# Antibody Fv design against a cytochrome b5 heme-binding domain

The target is a eukaryotic cytochrome b5 heme-binding domain-containing protein.

Target sequence: MERRLGAVELSKYNGRDEAPIYISVKGVVYDCSAAAEFYGPGASYHVFAGKEVSRCLAKMLISDEEANAGWCNLTEEHREALDEWSAKYNEKYPVVGRFLPDDQFEERGAAMEP

Starting Fv, numbered sequentially along each chain: VH: EVQLQESGPSLVKPSQTLSLTCSVTGDSQRMLYWSWIRKFPGNKLEYMGYILQDLERGYHPSLKSRISITRDTSKNQHYLQLSSVTTEDTATYYCANTFNGYWGEGTLVTVSA VL: DIVLTQSPATLSVTPGDSVSLSCRASQSIGKRLHWYQQKSHESPRLLIKYASNLLSGIPSRFSGSGSGTDFTLSINSVETEDFGMYFCQQSKGRLETFGGGTKLEIK

The two are predicted to dock like this:
Amino acid sequence: MERRLGAVELSKYNGRDEAPIYISVKGVVYDCSAAAEFYGPGASYHVFAGKEVSRCLAKMLISDEEANAGWCNLTEEHREALDEWSAKYNEKYPVVGRFLPDDQFEERGAAMEP
Amino acid sequence: EVQLQESGPSLVKPSQTLSLTCSVTGDSQRMLYWSWIRKFPGNKLEYMGYILQDLERGYHPSLKSRISITRDTSKNQHYLQLSSVTTEDTATYYCANTFNGYWGEGTLVTVSA
Amino acid sequence: DIVLTQSPATLSVTPGDSVSLSCRASQSIGKRLHWYQQKSHESPRLLIKYASNLLSGIPSRFSGSGSGTDFTLSINSVETEDFGMYFCQQSKGRLETFGGGTKLEIK
Repeated sequence: MERRLGAVELSKYNGRDEAPIYISVKGVVYDCSAAAEFYGPGASYHVFAGKEVSRCLAKMLISDEEANAGWCNLTEEHREALDEWSAKYNEKYPVVGRFLPDDQFEERGAAMEP
Repeated sequence: EVQLQESGPSLVKPSQTLSLTCSVTGDSQRMLYWSWIRKFPGNKLEYMGYILQDLERGYHPSLKSRISITRDTSKNQHYLQLSSVTTEDTATYYCANTFNGYWGEGTLVTVSA
Repeated sequence: DIVLTQSPATLSVTPGDSVSLSCRASQSIGKRLHWYQQKSHESPRLLIKYASNLLSGIPSRFSGSGSGTDFTLSINSVETEDFGMYFCQQSKGRLETFGGGTKLEIK
């Protein structure tokens, strides 16, 4: 019943060509289309649109390099920040479904600096 | 590289409002967290407050009634306003991202009649 | 507020000496304690994050230890460039605090 979106499917929802804006945080996909001034094409946080951004939010970075990668190697401070971000997204935006990680998701994250 | 630069007046009279601007360049647009810190004569550092994207602000309890931290995303700038200043507000003011470890050069502000 | 107490206030040493600087927190902060160096007329420079994680580009003679309430910054064989102020900073809450600082000066 719950919609599941992998990285390829999620990337279609980046606000381009009038598409909705979806963003995944802690594996929960949110419809952030109402916040196009932040996430739309050309906007400051557009890097997040259509991506799993848990690492980005945890480290408080707008980074394409940190997107779509597992966050298991993050510090306690990073995880606390991520939990706070997750609560804010859940309060502000409707849930679409769950993010479906690919086979390399955790390996990519583990290879990155915490 | 991220570079932060404070700007504003170096001399402010008591009871006035101190207004400072932090201008951010480099890959600074990749950061979600900004803070203001000041260093008093005698080498004491005070964390004044922060702004988190457009979602949240937090201020030191002793400053709550007189401080405002705001952002202008179109100019990539963050602002500090501190009202009703006294000579005890004389300090070097830094904008910083202490979460990621970036600091501006600092600007000395003297409050004097 | 979480109060950080640094000791000693001043530490006078000869280059080549090894030293330890103390930071004590008023309540447990886990490993959310960070160390800064500030030389005259410069901005603070982050040396160590999370009690013991040395930042890239910082000399290996610097190290940190501790957890909970008691933290130590160690400098093995002080060099002339190391003289200046050292501050600890906590990040358990978003409203951070700094210690009062330790001045490392030449004897």

All structures and outcomes here reflect how a prediction sees the interface, and none comes from an experiment.

## 1. Heavy-chain N100V

Asn100, in CDR-H3, hydrogen-bonds to the backbone of the target's Lys59. The mutant ranks worse than the starting design and is dropped. It cannot be placed reliably on the target, possibly because valine's branched, nonpolar side chain cannot supply that bond.

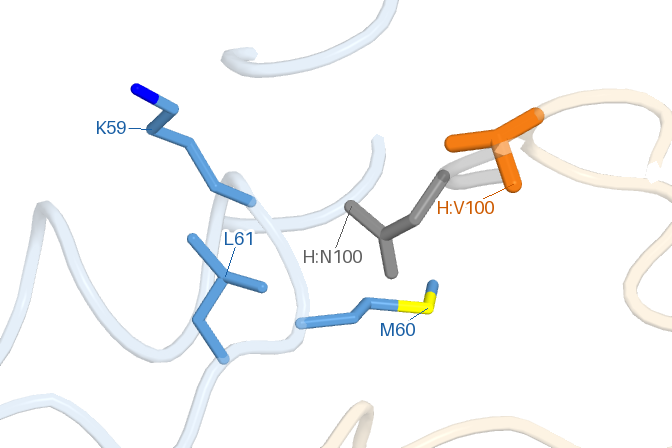
Heavy-chain N100V near Lys59, Met60 and Leu61, with the old side chain gray, the new one orange and target residues blue. Only one of the repeated predictions is pictured each time, with dashes for its possible hydrogen bonds; the text goes by what most predictions agree on, which may be fewer bonds.

## 2. Heavy-chain Y33R

Tyr33, in CDR-H1, rests against the target's Met60. Arginine here is expected to hurt badly, so tyrosine stays. The binding position becomes uncertain. A flexible, charged side chain is probably a poor substitute for an aromatic ring against methionine.

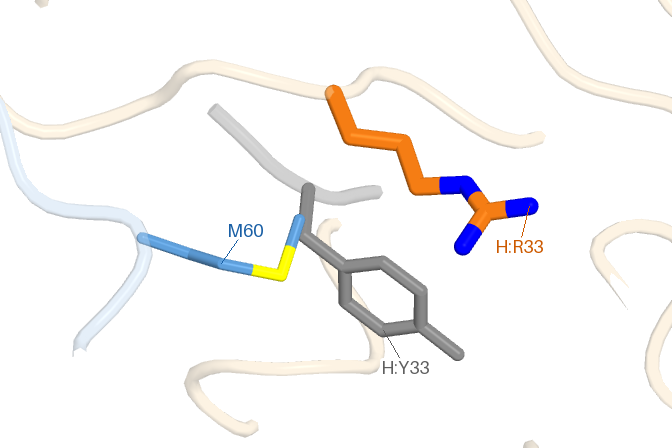
Heavy-chain Y33R beside the target's Met60.

## 3. Heavy-chain N100K

Lysine replaces the asparagine that bonds to the backbone of the target's Lys59. This is predicted to be very harmful and is discarded. No dependable arrangement emerges. Lysine can donate hydrogen bonds, but its length, or its positive charge near the target's own lysine, may not suit the site.

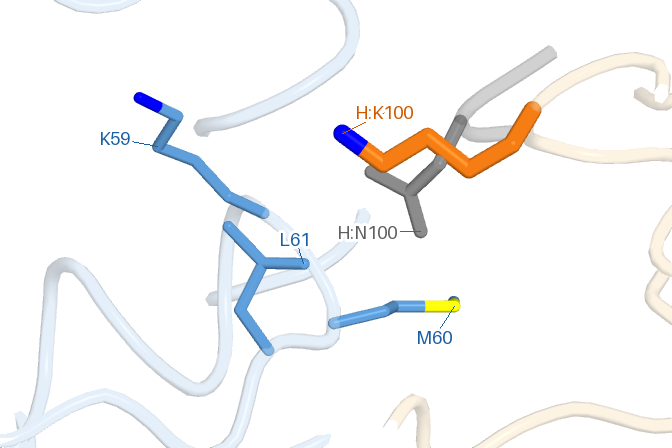
Heavy-chain N100K with the target's Lys59, Met60 and Leu61.

## 4. Heavy-chain L52Y

Leu52, in CDR-H2, touches the target's Trp85. The tyrosine mutant ranks worse, and the starting design remains the best so far. The complex is too uncertain to read contacts from, though the larger, rigid ring may be hard to fit.

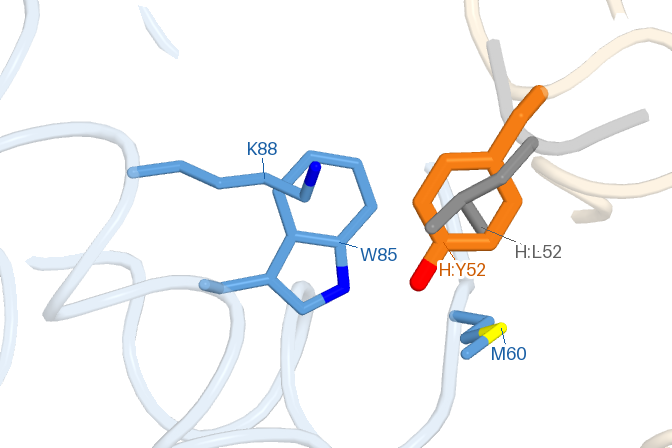
Heavy-chain L52Y near the target's Met60, Trp85 and Lys88.

## 5. Heavy-chain N100H

Histidine takes the place of Asn100, the hydrogen-bond partner of the target's Lys59 backbone. The mutation is expected to help and is carried forward. His100 keeps the bond and adds contact with the target's Met60 and Leu61. Its compact polar ring seems to combine hydrogen bonding and packing in a way that valine and lysine cannot.

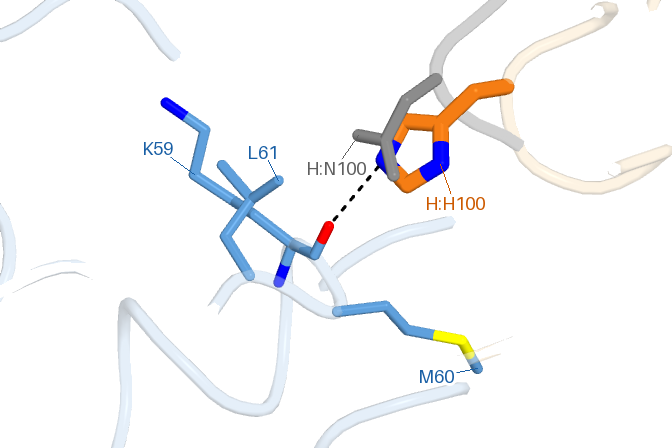
Heavy-chain N100H alongside the target's Lys59, Met60 and Leu61.

## 6. Heavy-chain F99M

Phe99, in CDR-H3, lies against the target's Lys59, Met60 and His78. With methionine, the design ranks far worse than the best so far, so phenylalanine stays. The prediction settles on no clear placement, which suggests that the flat, rigid ring matters beyond its hydrophobicity.

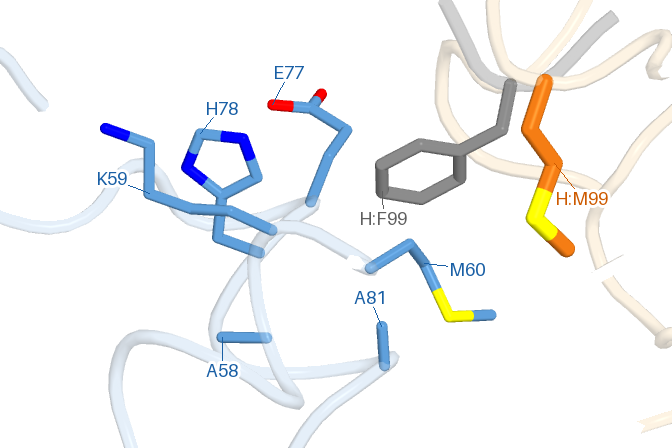
Heavy-chain F99M among the target's Lys59, Met60, His78 and Ala81.

## 7. Heavy-chain L52E

In the best design so far, Leu52 contacts the target's Met60 and Trp85. Glutamate is predicted to be helpful and joins N100H. Glu52 forms a salt bridge with the target's Lys88, while light-chain Arg94 no longer sits close to that like charge. Heavy-chain Asp54 also pairs with the target's Lys92, and light-chain Lys31 with its Glu76. Better charge matching probably outweighs the lost packing.

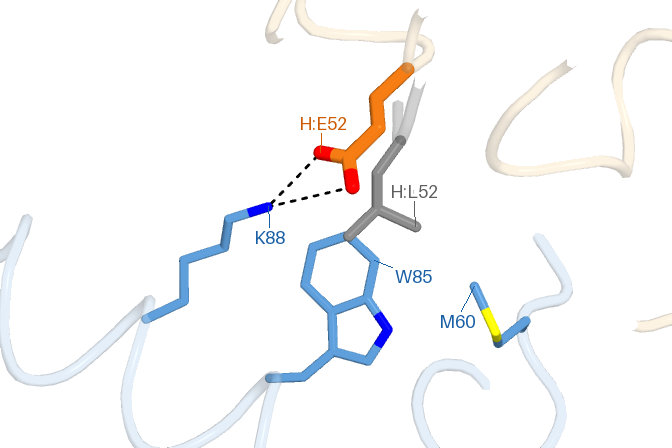
Heavy-chain L52E with the target's Met60, Trp85 and Lys88.

## 8. Heavy-chain Q53F

Gln53, in CDR-H2, touches the target's Tyr45 and Ile62. The phenylalanine mutant ranks better, making heavy-chain L52E/Q53F/N100H the best design so far. Phe53 nestles against the target's Tyr39, Tyr45 and Trp85, and heavy-chain Glu56 gains a salt bridge to its Lys92. Aromatic packing likely compensates for the hydrogen bonds that heavy-chain Arg30 and His100 give up.

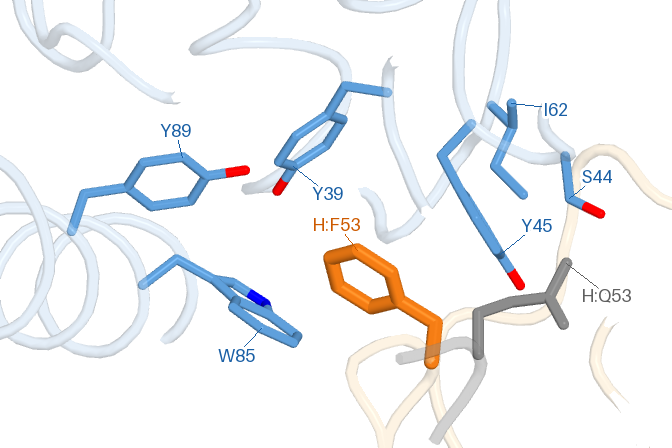
Heavy-chain Q53F amid the target's Tyr39, Tyr45, Ile62 and Trp85.

## 9. Heavy-chain F53T

Threonine replaces the ring that meets the target's Tyr39, Tyr45 and Trp85. This is expected to hurt, and Phe53 is retained. Thr53 reaches only Tyr45, apparently too small to span the aromatic cluster. Heavy-chain Leu32 also loses touch with the target's Trp85.

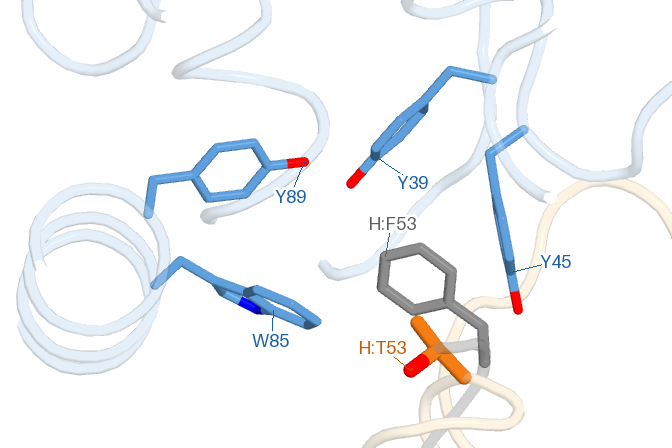
Heavy-chain F53T facing the target's Tyr39, Tyr45 and Trp85.

## 10. Heavy-chain F99Y

This mutation adds a hydroxyl to Phe99, which now contacts the target's Lys59 and Met60. It is predicted to be very harmful and is rejected. Tyr99 keeps those contacts and even hydrogen-bonds to the target's His78, so its own interactions do not explain the result. Making room for the hydroxyl may shift the Fv, since light-chain Lys31 and Lys49 lose their salt bridges to the target's Glu76 and Glu77.

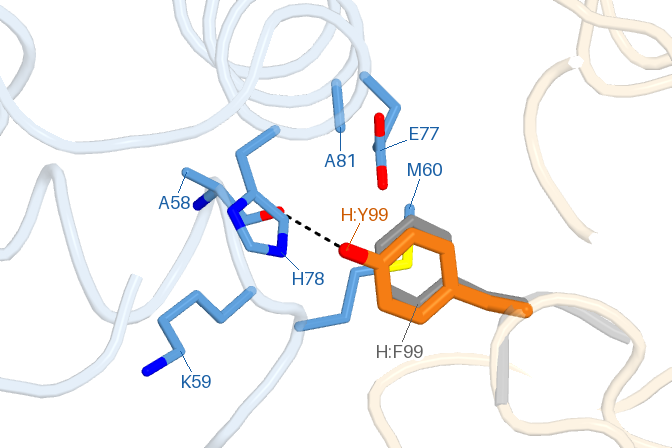
Heavy-chain F99Y near the target's Lys59, Met60, Glu77 and His78.

## 11. Light-chain R32Q

Arg32, in CDR-L1, lies along the target's Glu80 and forms salt bridges with both Glu80 and Glu84. Glutamine ranks far worse and is not kept. It only grazes Glu80, and light-chain Lys31 loses its pairing with the target's Glu76. A shorter, neutral side chain probably cannot hold this acidic helix.

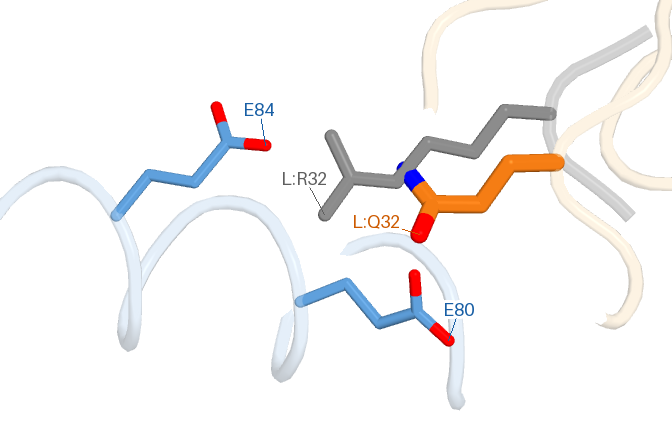
Light-chain R32Q opposite the target's Glu80 and Glu84.

## 12. Heavy-chain D54Y

Asp54, in CDR-H2, touches the target's Phe38 and pairs with its Lys88 and Lys92. Tyrosine is expected to hurt severely, so aspartate stays. Tyr54 hydrogen-bonds to the target's Tyr39 and contacts both Tyr39 and Tyr93. These gains apparently cannot make up for the lost salt bridges.

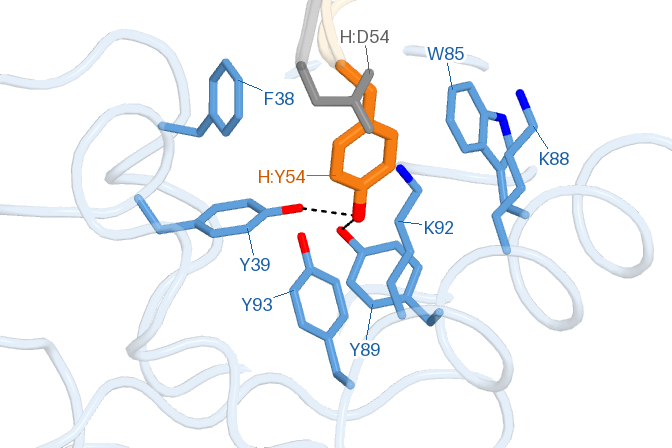
Heavy-chain D54Y with the target's Phe38, Tyr39, Lys88, Lys92 and Tyr93.

## 13. Heavy-chain L32A

Leu32, in CDR-H1, sits among the target's Tyr45, Met60, Ile62 and Trp85. The alanine mutant ranks far worse and is set aside. Ala32 still touches Met60 and Ile62 and forms a backbone hydrogen bond with Met60, but it falls short of the aromatic rings. It likely leaves a hydrophobic pocket underfilled.

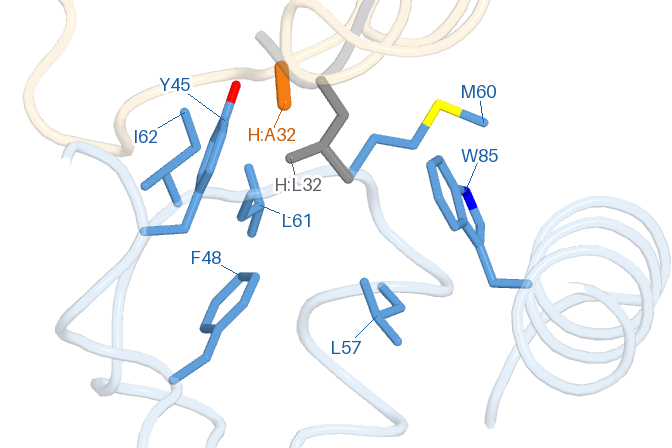
Heavy-chain L32A among the target's Tyr45, Met60, Ile62 and Trp85.

## 14. Light-chain R32M

Methionine replaces the arginine that bridges the target's Glu80 and Glu84. The mutation is predicted to be harmful, though less so than glutamine, and Arg32 remains. Met32 lies against the target's Glu76, Glu77 and Glu80. That packing may soften the loss, but the setbacks with both neutral replacements point to a need for positive charge.

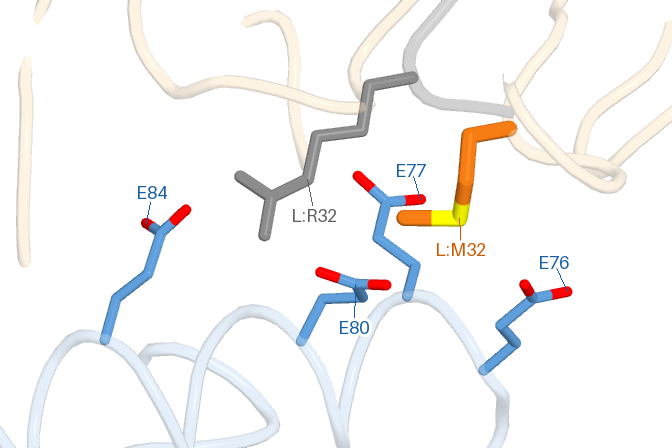
Light-chain R32M beside the target's Glu76, Glu77, Glu80 and Glu84.

## 15. Heavy-chain F53M

Phe53, which contacts the target's Tyr39, Tyr45 and Trp85, becomes methionine. The mutant ranks worse, leaving the best design so far unchanged. Met53 touches the same residues, but heavy-chain Asp54 loses its salt bridges to the target's Lys88 and Lys92. A rigid ring may fit the cluster more closely and position the loop better than either methionine or threonine.

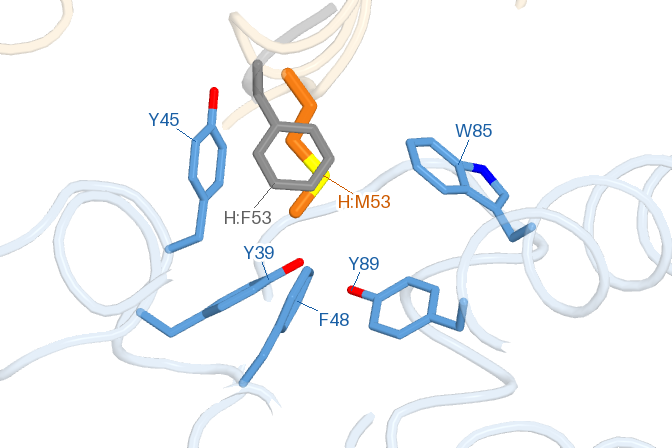
Heavy-chain F53M against the target's Tyr39, Tyr45 and Trp85.

## 16. Light-chain Y50M

Tyr50, in CDR-L2, contacts the target's Glu76, Glu77 and Glu80 and hydrogen-bonds to Glu80. Methionine is predicted to be harmless, but with no clear gain it is not adopted. Met50 keeps contact with Glu76 and Glu77 alone, suggesting that the bond to Glu80 contributes little.

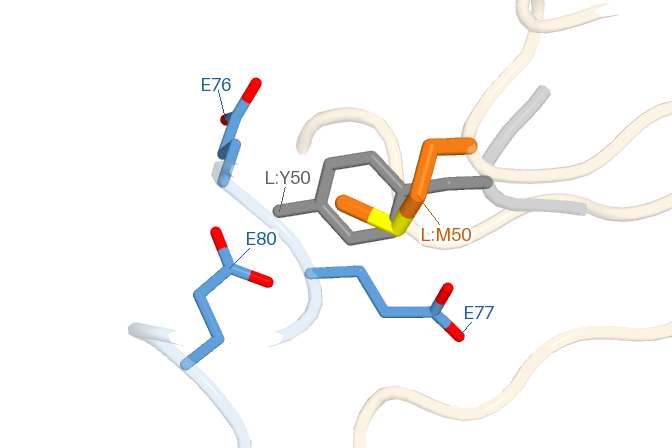
Light-chain Y50M next to the target's Glu76, Glu77 and Glu80.

## 17. Heavy-chain L32I

Leu32, surrounded by the target's Tyr45, Met60, Ile62 and Trp85, is exchanged for its isomer. Isoleucine is expected to hurt, though less than alanine, and leucine stays. Ile32 keeps the other contacts but misses Tyr45. Branching closer to the backbone probably fills the pocket less well, so shape seems to matter along with size.

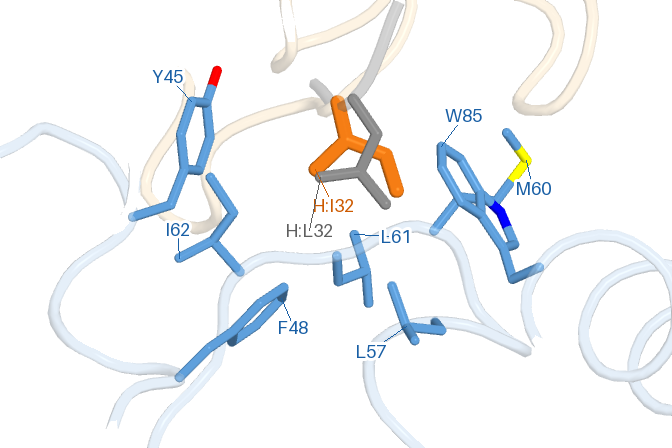
Heavy-chain L32I with the target's Tyr45, Met60, Ile62 and Trp85.

## The resulting design

The best design overall carries heavy-chain L52E/Q53F/N100H and an unchanged light chain. It ranks far better than the start, and its interface is predicted with confidence.

Final sequence: VH: EVQLQESGPSLVKPSQTLSLTCSVTGDSQRMLYWSWIRKFPGNKLEYMGYIEFDLERGYHPSLKSRISITRDTSKNQHYLQLSSVTTEDTATYYCANTFHGYWGEGTLVTVSA VL: DIVLTQSPATLSVTPGDSVSLSCRASQSIGKRLHWYQQKSHESPRLLIKYASNLLSGIPSRFSGSGSGTDFTLSINSVETEDFGMYFCQQSKGRLETFGGGTKLEIK

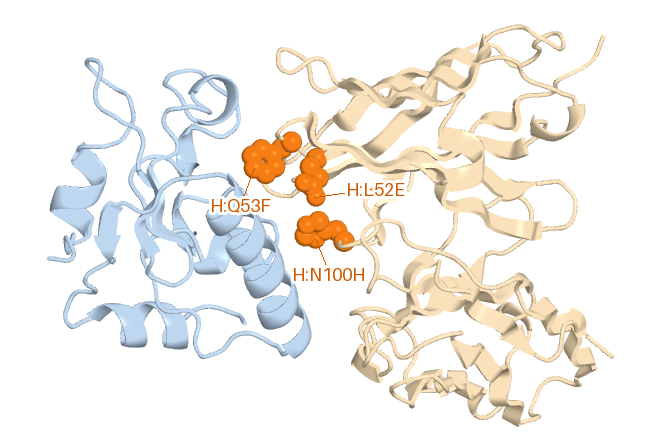
The whole final complex, with the target pale blue, the binder pale orange and side chains that differ from the start as orange spheres.

## What this target wants from a binder

The predictions favor close-fitting hydrophobic side chains at the center of the site. Heavy-chain Leu32 fills the space among the target's Tyr45, Met60, Ile62 and Trp85, and heavy-chain Phe53 meets its aromatic cluster of Tyr39, Tyr45 and Trp85. Around the target's Met60, the preferred heavy-chain residues are rings: Tyr33, Phe99 and the polar His100, which in the final model hydrogen-bonds to the Met60 backbone.

On either side, the predictions favor complementary charge. Acidic heavy-chain Glu52, Asp54 and Glu56 face the target's Lys88 and Lys92. Basic light-chain Arg32 pairs with the target's Glu80 and Glu84, supported by Lys31 and Lys49 at the target's Glu76 and Glu77. Light-chain position 50 is more forgiving, accepting tyrosine or methionine.

The predictions argue against removing the charge from heavy-chain Asp54 or light-chain Arg32. In the heavy chain, they also disfavor long cationic side chains at 33 and 100, valine at 100, tyrosine at 52, and smaller or reshaped side chains at 32, 53 and 99. Even an added hydroxyl on heavy-chain Phe99 is costly, so a new hydrogen bond is best weighed against the packing and salt bridges it may disturb.